The target was the BclA C-terminal domain-containing protein from the Terrabacteria group.

Target sequence (possibly a single domain): MPPDNAATVAPGTDVDFPQDGPTSGAAIVRTGPSTFNLSAIGTYQVLFQVSVSEAGQLVLTLDSGAGAVEQSYTVVGRATGTSQIVGMALVQTTVINSILTVRNPASESTALTITPLAGGTEPVSAHLVIMQIA

Starting minibinder: SNFSFNMAGTPSKKAKKNYFNLFLDRMGLASEMVKNSKLSKKAKRELLERAFDAMFEAAELIAEDYPEEPFDDDAFFAEMRRRREKGLDEIDAQ

Computed backbone of the complex, before any changes:
């Protein structure tokens, strides 16, 4: 159960990942519940898994200093309810200190309800892994 | 190398299993994304190798961070190696 996550993620808003897991180095740093700073210009592998009740989509955004921009080639989703949206993308940054988020695309009409109930007894509803690979 | 793992919900004794299942499920996706890119065959292979190497490094760190969680680490890493070879073979066959 995610008492520390929002009940819904409205179109144009970001998924929260409020709990830290393992980290290495200083180039990838959490700056908020949904926001992660990518300090170096580089290529990052981003994996996410978010359990939701509704059919829907998620997309990665990058904010390179002028506001968050959806990276449309990263959109993934599913057409059926109560399951996981799982994505993997390679993201190239062009400036230092870009901010990465996982977003319910602004063009969607359906909020997504985060749920830990999509597959087992353990209450983990969302994962985000970011790795610099170049 | 630099990486960050983040989650929502209550951390569990099965956190290693959840991360490992995600890695296995998505190695094929990484292969497809790189295969379908506009890169040369050589560049595709090098990029996919780096992506897989990063996943192996992250998986090793997760195994070290959760040493008490019961899980067949050897079987998991053997399967990761198998999926790595498959993805690279598909690039080579283009």
């Amino acid at each position: 159960m995610p008492p520390d996550n929002a009940a819904t993620v409205a179109p144009g808003t970001d998924v929260d990942f409020p709990q830290d897991g393992p980290t290495s180095g200083a180039a990838i740093v959490r700056t908020g519940p949904s926001t992660f700073n990518l300090s170096a210009i580089g290529t990052y592998q981003v994996l996410f898994q978010v359990s939701v009740s509704e059919a829907g989509q998620l997309v990665l955004t990058l904010d390179s200093g002028a506001g968050a921009v959806e990276q449309s080639y990263t959109v993934v989703g599913r057409a059926t309810g109560t399951s996981q949206i799982v994505g993997m993308a390679l993201v190239q940054t062009t400036v230092i200190n870009s901010i990465l988020t996982v977003r319910n695309p602004a063009s969607e009409s359906t909020a997504l309800t985060i749920t830990p109930l999509a597959g087992g007894t353990e209450p983990v509803s969302a994962h985000l892994v970011i790795m610099q690979i170049a | 190398s630099n990486f960050s793992f983040n989650m929502a919900g209550t951390p569990s004794k099965k956190a290693k299993k959840n991360y490992f299942n995600l890695f296995l499920d998505r190695m094929g996706l990484a292969s497809e994304m790189v295969k379908n890119s506009k890169l040369s065959k050589k560049a595709k292979r090098e990029l996919l190798e780096r992506a897989f190497d990063a996943m192996f490094e992250a998986a090793e760190l997760i195994a070290e961070d959760y040493p008490e969680e019961p899980f067949d680490d050897d079987a998991f890493f053997a399967e990761m190696r198998r999926r790595r070879e498959k993805g690279l073979d598909e690039i080579d066959a283009q």

All structures and binding effects here are model predictions, and experiments might show something different.

## Mutant 1: A51Q

A51Q, in the binder's second helix, was predicted to leave binding about the same. Neither the starting design nor the mutant could be placed reliably on the target, so there were no contacts to compare. The starting design remained the reference, the best design so far and the parent of the next mutant.

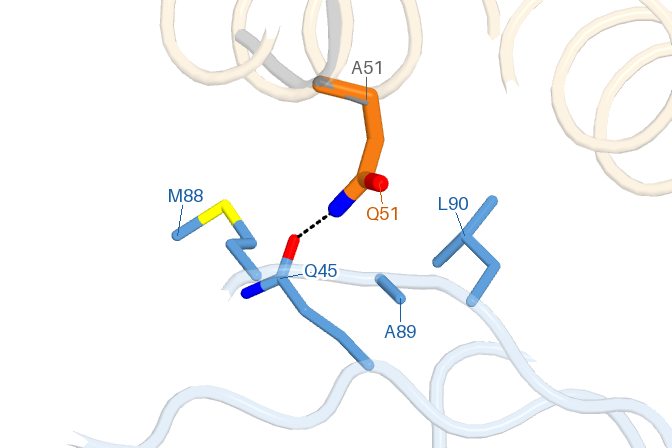
A51Q near target Gln45, Met88 and Leu90, with the old binder laid onto the new pose; the old side chain is gray, the new one orange and the target's residues blue. Throughout, dashed lines are the polar contacts of just the one model drawn; the discussion ignores those that don't recur across predictions.

## Mutant 2: F3M/M55Y

F3M/M55Y, in the binder's N-terminal strand and second helix, was expected to hurt binding. The binding mode was still uncertain, leaving no structural explanation, and neither mutation was kept.

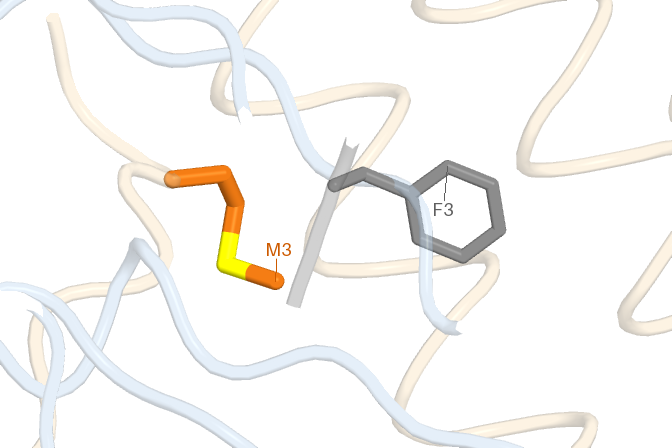
F3M, with the old binder laid onto the new pose and no target residue near enough to draw.

## Mutant 3: K14I/L22Y

For K14I/L22Y, in a loop and the first helix, the predicted effect was negative. Again no dependable complex emerged to show why, and the reference stayed the same.

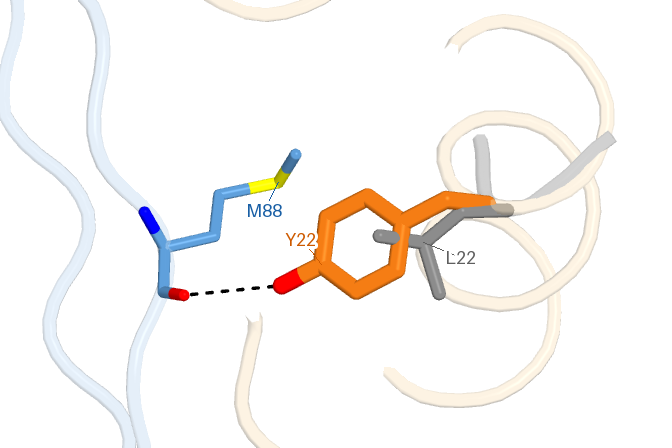
L22Y near target Met88, with the old binder laid onto the new pose.

## Mutant 4: N6Y/M7F/D65Y

N6Y/M7F/D65Y was predicted to strengthen binding and became the reference. The binder now had a defined position, with its strand paired to target strands through backbone hydrogen bonds.

Binder Tyr6 paired with target Leu128 and nestled among Phe17, Asp20, Arg30, Phe36, Leu128 and Ile130. Binder Phe7 paired with target Gln19 and touched Gln19, Asp20, Gly21 and His127, while Tyr65 in the second helix rested on target Pro22. An aromatic ring plausibly fills the largely nonpolar site around position 6 better than asparagine can, but the three mutations came together and share the credit.

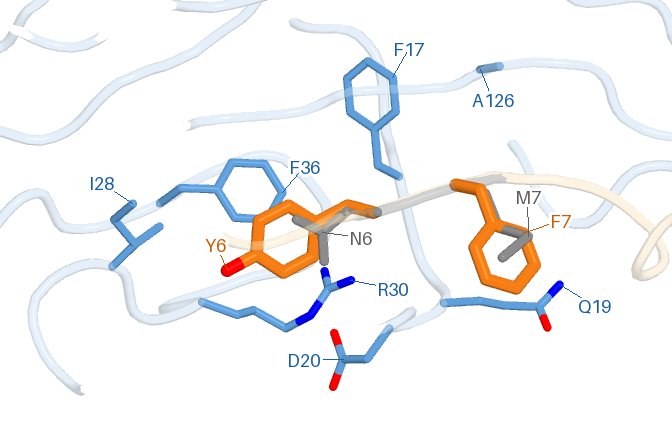
N6Y and M7F among target residues including Phe17, Gln19, Asp20, Arg30 and Phe36.

## Mutant 5: L47M/Y65L

L47M/Y65L, both in the second helix, made little predicted difference and was not adopted. Binder Met47 kept leucine's contact with target Ile133 and also reached Thr43. Binder Leu65 covered target Pro22 as tyrosine had, suggesting that this contact does not require a ring.

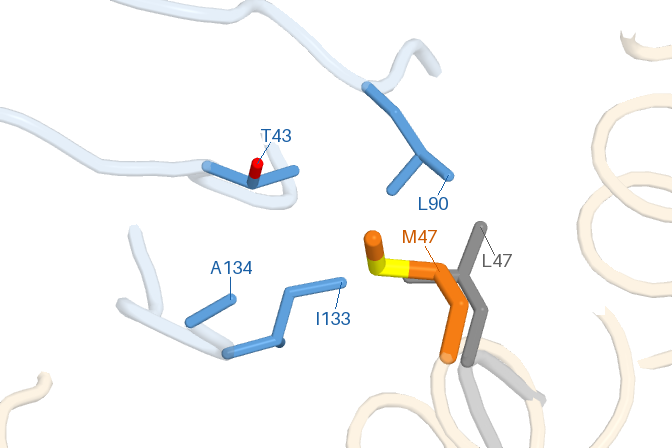
L47M beside target Thr43, Leu90, Ile133 and Ala134.

## Mutant 6: N2F

The strand mutation N2F was expected neither to help nor to hurt, so the reference stood. Binder Asn2 had hydrogen-bonded to target Gln132 and the backbone of Ala26 and Ala27, whereas Phe2 found no lasting partner. The binder shifted so that its Ser4 paired with target Gln132 and its Phe5 with Ser24. The strand appeared to have slid by two residues, and the new pairing may have offset the lost bonds.

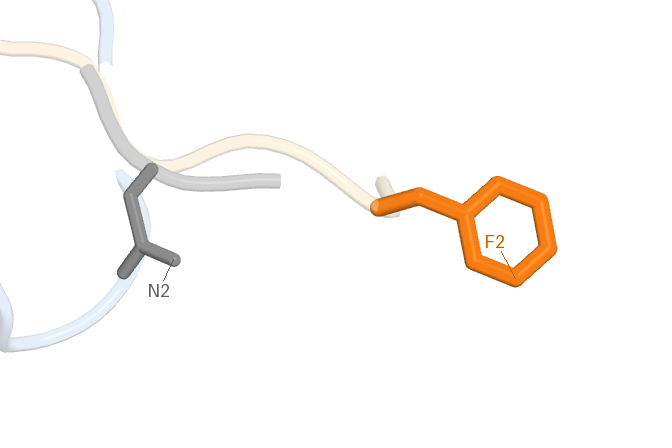
N2F, with the old binder laid onto the new pose and no target residue within drawing range.

## Mutant 7: N2G/A30G/A58L

N2G/A30G/A58L was predicted to bind far worse and was dropped. In the reference, binder Asn2 had bonded to the target, Ala30 had grazed target Gln45 and Met88, and Ala58 had grazed Met131. The mutant could no longer be positioned reliably. Glycine may have destabilized the first helix, or leucine may have crowded the space at position 58, but the causes could not be separated.

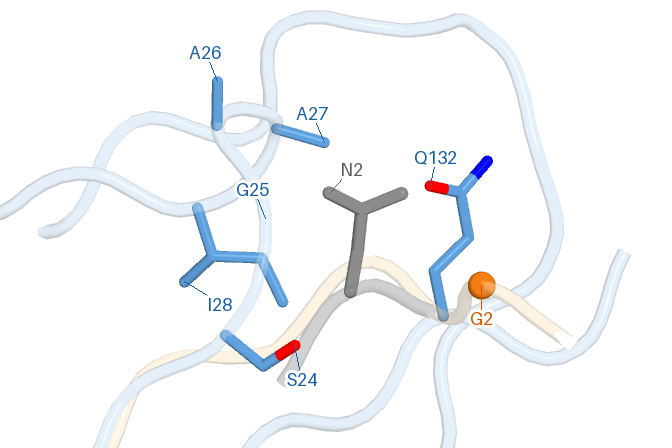
N2G near target Ala26, Ala27 and Gln132, with the mutant laid onto the reference's pose.

## Mutant 8: N2S/Y6A/Y65I

N2S/Y6A/Y65I was predicted to weaken binding and was set aside. It had no well-defined binding mode. Alanine lacks the ring that binder Tyr6 had placed against target Phe17, Phe36 and Leu128, which is a plausible cause. However, the binder's hydrogen-bonding Asn2 and its Tyr65, which lay on target Pro22, were replaced at the same time.

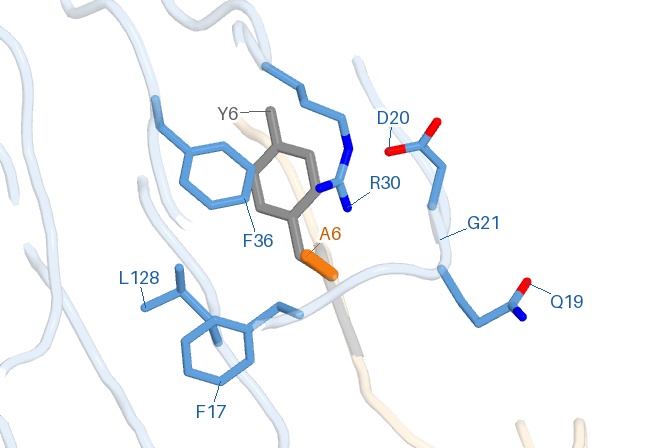
Y6A facing target residues including Phe17, Asp20, Arg30, Phe36 and Leu128.

## Mutant 9: F3I

With F3I alone, the design was predicted to bind far better, and it became the reference. Like phenylalanine, binder Ile3 made backbone hydrogen bonds to target Thr23 and Ser24 and leaned on Met131, but it no longer packed against Ser24.

Elsewhere, binder Ser1 paired with target Gly25, Asn2 reached target Ile28, and Arg50 bonded to the backbone of target Ile133, although Met33 lost touch with target Met88. Isoleucine is β-branched and favors strand geometry, which, along with its smaller size, may have let this end of the strand seat more closely.

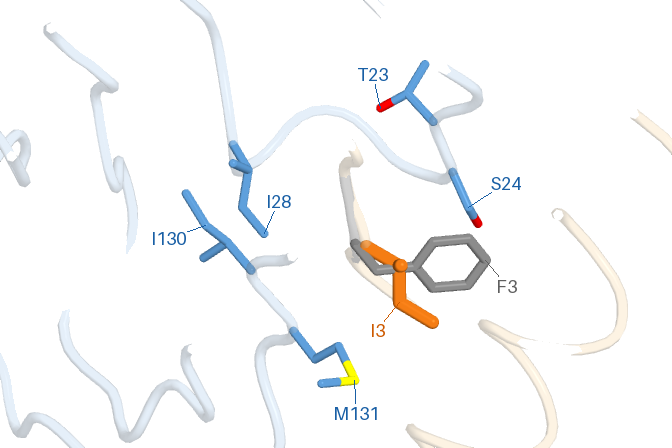
F3I beside target Thr23, Ser24, Ile28, Ile130 and Met131.

## Mutant 10: S4N/F5M/T10S

The predicted effect of S4N/F5M/T10S was strongly negative, and the reference was retained. The strand slipped along the target: position 4 paired with target Gln132 instead of Ile130, and position 5 with Ser24 instead of Gly21 and Pro22. Binder Ser10 paired with target Ala126, whereas threonine had touched Pro123, and binder Ser1 and Asn2 lost hydrogen bonds. The small Ser4, which had bonded to target Thr23 and Ile28, may help set the strand's alignment, though it was not changed alone.

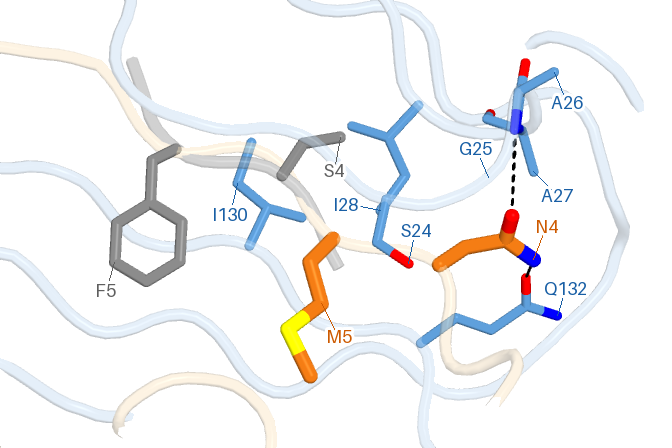
S4N and F5M near target Ser24, Ala27, Ile28 and Gln132, with the old binder laid onto the new pose.

## Mutant 11: F7M/R26G

F7M/R26G was expected to help binding and was carried forward as the reference. Restoring the starting methionine at position 7 preserved the pairing and packing with target Gln19 but gave up Asp20, Gly21 and His127. In the first helix, Arg26 had lain against target Leu47 and Met88, which Gly26 only brushed.

Binder Asn18, Leu22 and Phe23 gained contacts with target His127, Phe48 and Val129, respectively, while Ala8 left target Pro18 and Tyr19 lost its hydrogen bond to target His127. Removing bulk may have let the helix settle onto the target's sheet, though neither mutation was tested separately.

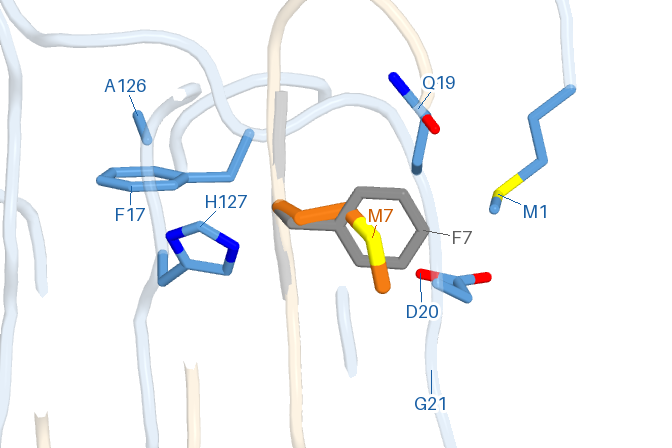
F7M near target residues including Gln19, Asp20, Gly21 and His127.

## Mutant 12: I3Y/L22Y/M33A

I3Y/L22Y/M33A was predicted to weaken binding greatly and was discarded. The strand slid again, and binder Tyr3 lay on target Ile133, without isoleucine's contacts to Thr23, Ser24 and Met131. Binder Tyr22 kept target Leu47 but traded Phe48 for Gln49, Val86 and His127. Ala33 retained little of methionine's packing against target Met88 and Leu90. Both the displaced strand and the lost nonpolar packing could have contributed.

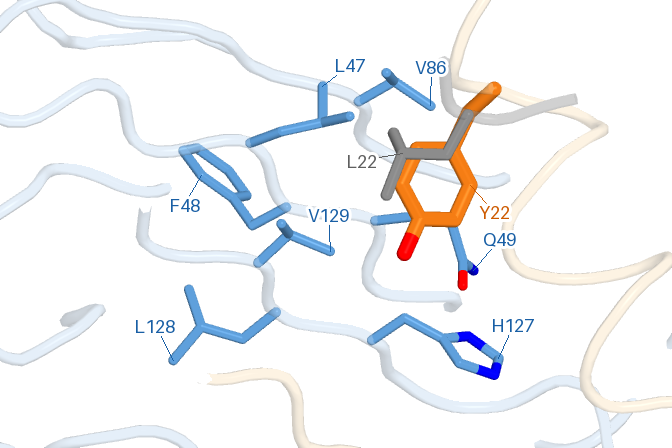
L22Y among target residues including Leu47, Phe48, Gln49, Val86 and His127.

## Mutant 13: F5I/S31A/M33Q

Predicted binding was essentially unchanged by F5I/S31A/M33Q, which was not kept. Binder Ile5 preserved the backbone pairing with target Gly21 and Pro22 and still touched Pro22 and Val129. Position 31 had no persistent contact with the target either way. Binder Gln33 lost target Leu90 but stayed on Met88 and bonded to its backbone, perhaps an even trade.

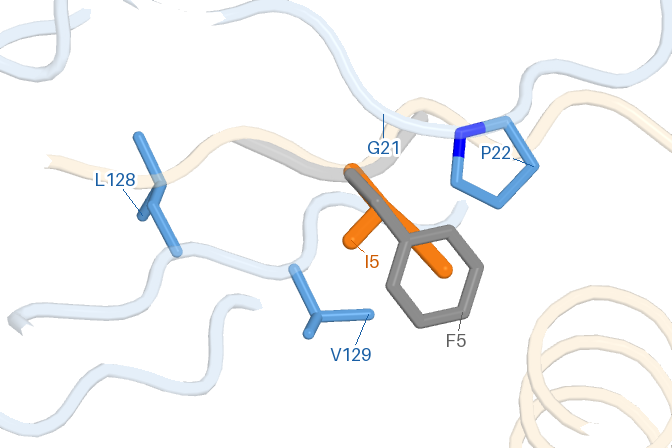
F5I beside target Gly21, Pro22, Leu128 and Val129.

## Mutant 14: F5L/G9P/Y65K

F5L/G9P/Y65K had a neutral predicted effect, leaving the reference in place. Binder Leu5 maintained the strand pairing and the packing against target Pro22 and Val129. Proline, which has no backbone NH, lost the hydrogen bonds from binder Gly9 to target Asp4 and Gln19. Binder Lys65 lay on target Gly21 and Pro22 as tyrosine had, presumably using the nonpolar part of its side chain.

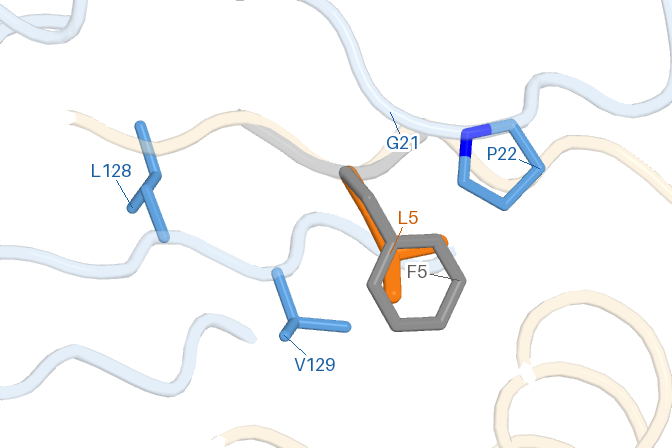
F5L beside target Gly21, Pro22, Leu128 and Val129.

## Mutant 15: G9Q/S12Y/N18H

G9Q/S12Y/N18H was predicted to bind about as well as the reference and did not replace it. Binder Gln9 kept the backbone bond to target Asp4, lost the one to Gln19, and touched Pro3 and Ser125. Binder Tyr12 made no stable contact, while His18 added target Val124 to the existing contact with His127. A salt bridge also formed between binder Lys14 and target Glu122. The contacts do not explain why these additions brought no net gain.

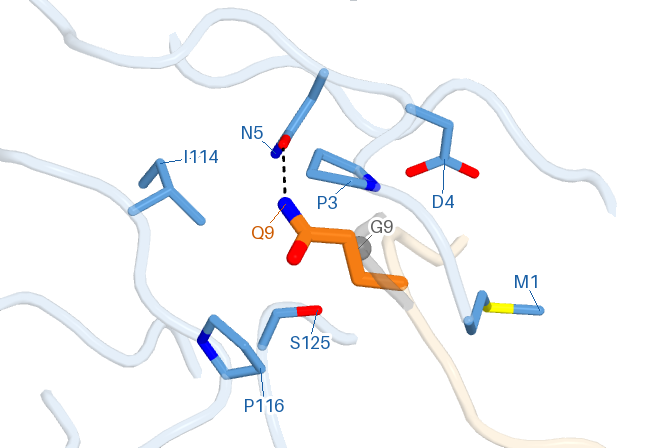
G9Q near target residues including Pro3, Asp4 and Ser125.

## Mutant 16: N2K/D25W/M55L

N2K/D25W/M55L was expected to hurt binding and was not carried forward. Binder Lys2 kept the backbone pairing with target Gln132 but lost asparagine's other hydrogen bonds. Binder Trp25 spread over target Val86, Gly87 and Met88, where aspartate had only skimmed Val86, and position 55 moved from target Gln45 to Leu47 and Met131.

Meanwhile, binder Leu22 and Phe23 lost their respective contacts with target Phe48 and Leu47. The new nonpolar contacts may therefore have come at the expense of the first helix's fit.

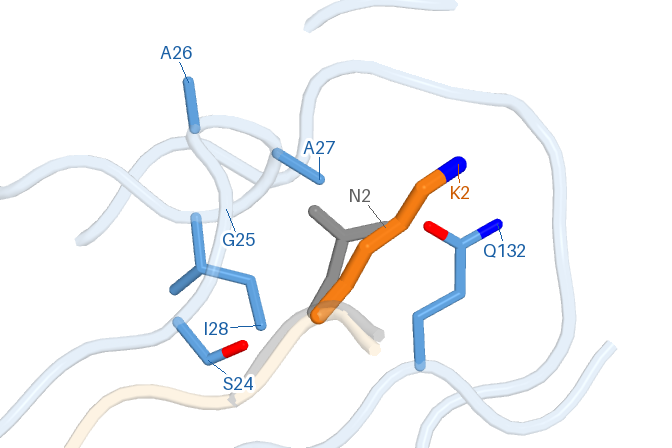
N2K near target residues including Ala26, Ala27, Ile28 and Gln132.

## Mutant 17: N2G/F5M/G9P

No appreciable change in binding was predicted for N2G/F5M/G9P, and the reference held. Binder Gly2 kept only its backbone pairing with target Gln132, Met5 stayed on target Pro22 and Val129, and Pro9 exchanged glycine's hydrogen bonds for a contact with target Pro18. Since N2G and F5M were tolerated here, the large predicted losses in mutants 7 and 10 probably depended on the accompanying mutations or on the different parent designs.

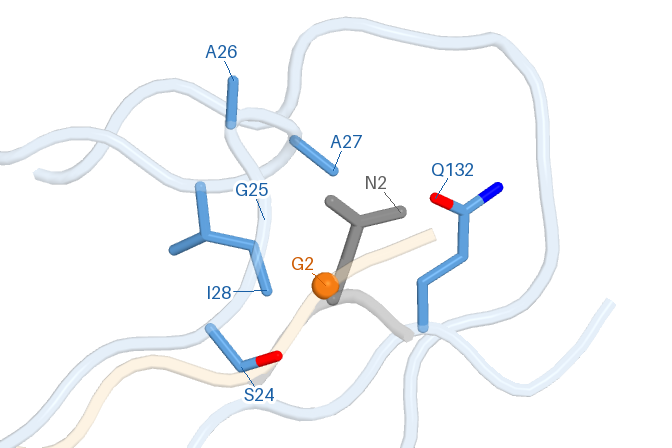
N2G near target residues including Ala26, Ala27, Ile28 and Gln132.

## Mutant 18: N2Q/G9Q

N2Q/G9Q was predicted neither to strengthen nor to weaken binding and was not adopted. Binder Gln2, another amide, reproduced asparagine's bonds to the backbone of target Ala26 and Ala27 and still paired with Gln132. Binder Gln9 made backbone bonds to target Asp4 and Ser125 instead of Asp4 and Gln19. As in mutant 15, binder Lys14 formed a salt bridge with target Glu122 without evident benefit.

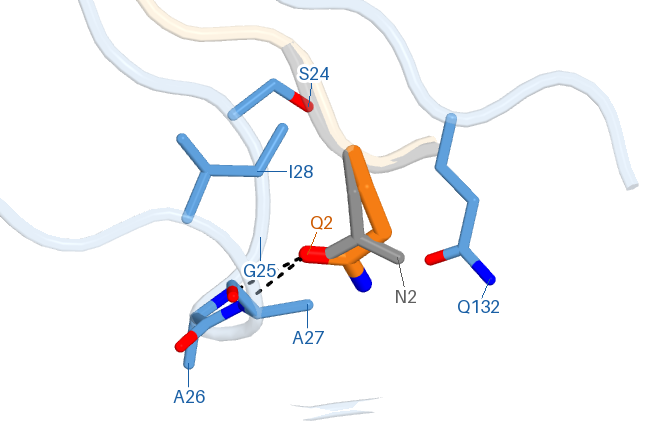
N2Q near target residues including Gly25, Ala26, Ala27 and Gln132.

## The best design and what the target favors

The best design overall was mutant 11. It differed from the start by F3I/N6Y/R26G/D65Y, was predicted to bind far better, and had a confidently modelled interface.

Final sequence: SNISFYMAGTPSKKAKKNYFNLFLDGMGLASEMVKNSKLSKKAKRELLERAFDAMFEAAELIAEYYPEEPFDDDAFFAEMRRRREKGLDEIDAQ

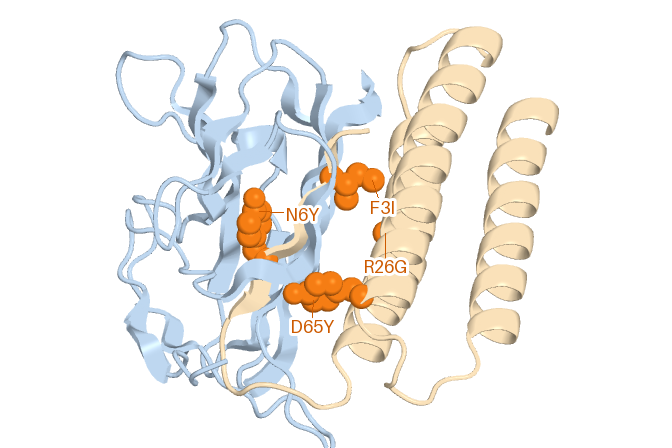
The whole final complex, with the target pale blue, the binder pale orange and the side chains that differ from the start as orange spheres.

The predictions favor a binder whose residues 1 to 8 hydrogen-bond along the backbone between two target segments, Gln19 to Gly25 and Ala126 to Gln132. Isoleucine at position 3, against target Met131, has the clearest support, since it helped on its own. Tyrosine at position 6, beside target Phe17, Phe36, Leu128 and Ile130, and a small polar serine at position 4 are also favored, though on evidence from combined mutations.

The helices add mostly nonpolar packing. The predictions favor binder Leu22 and Phe23 over target Leu47, Phe48 and Val129, possibly helped by a small residue at position 26, and a long side chain at position 33 to reach target Met88. Other positions appear more permissive: position 5 accepted phenylalanine, isoleucine, leucine or methionine, and position 65 accepted tyrosine, leucine or lysine, all against target Pro22. Positions 2 and 9 tolerated several replacements without gain.

The changes to avoid, each seen only in combination, are removing the ring at position 6, placing tyrosine at 3 or 22, enlarging 4, 25 or 58, trimming 30 or 33, and replacing Met55. Overall, the predictions favor a well-seated strand and a closely fitting first helix over extra bulk or additional loop contacts.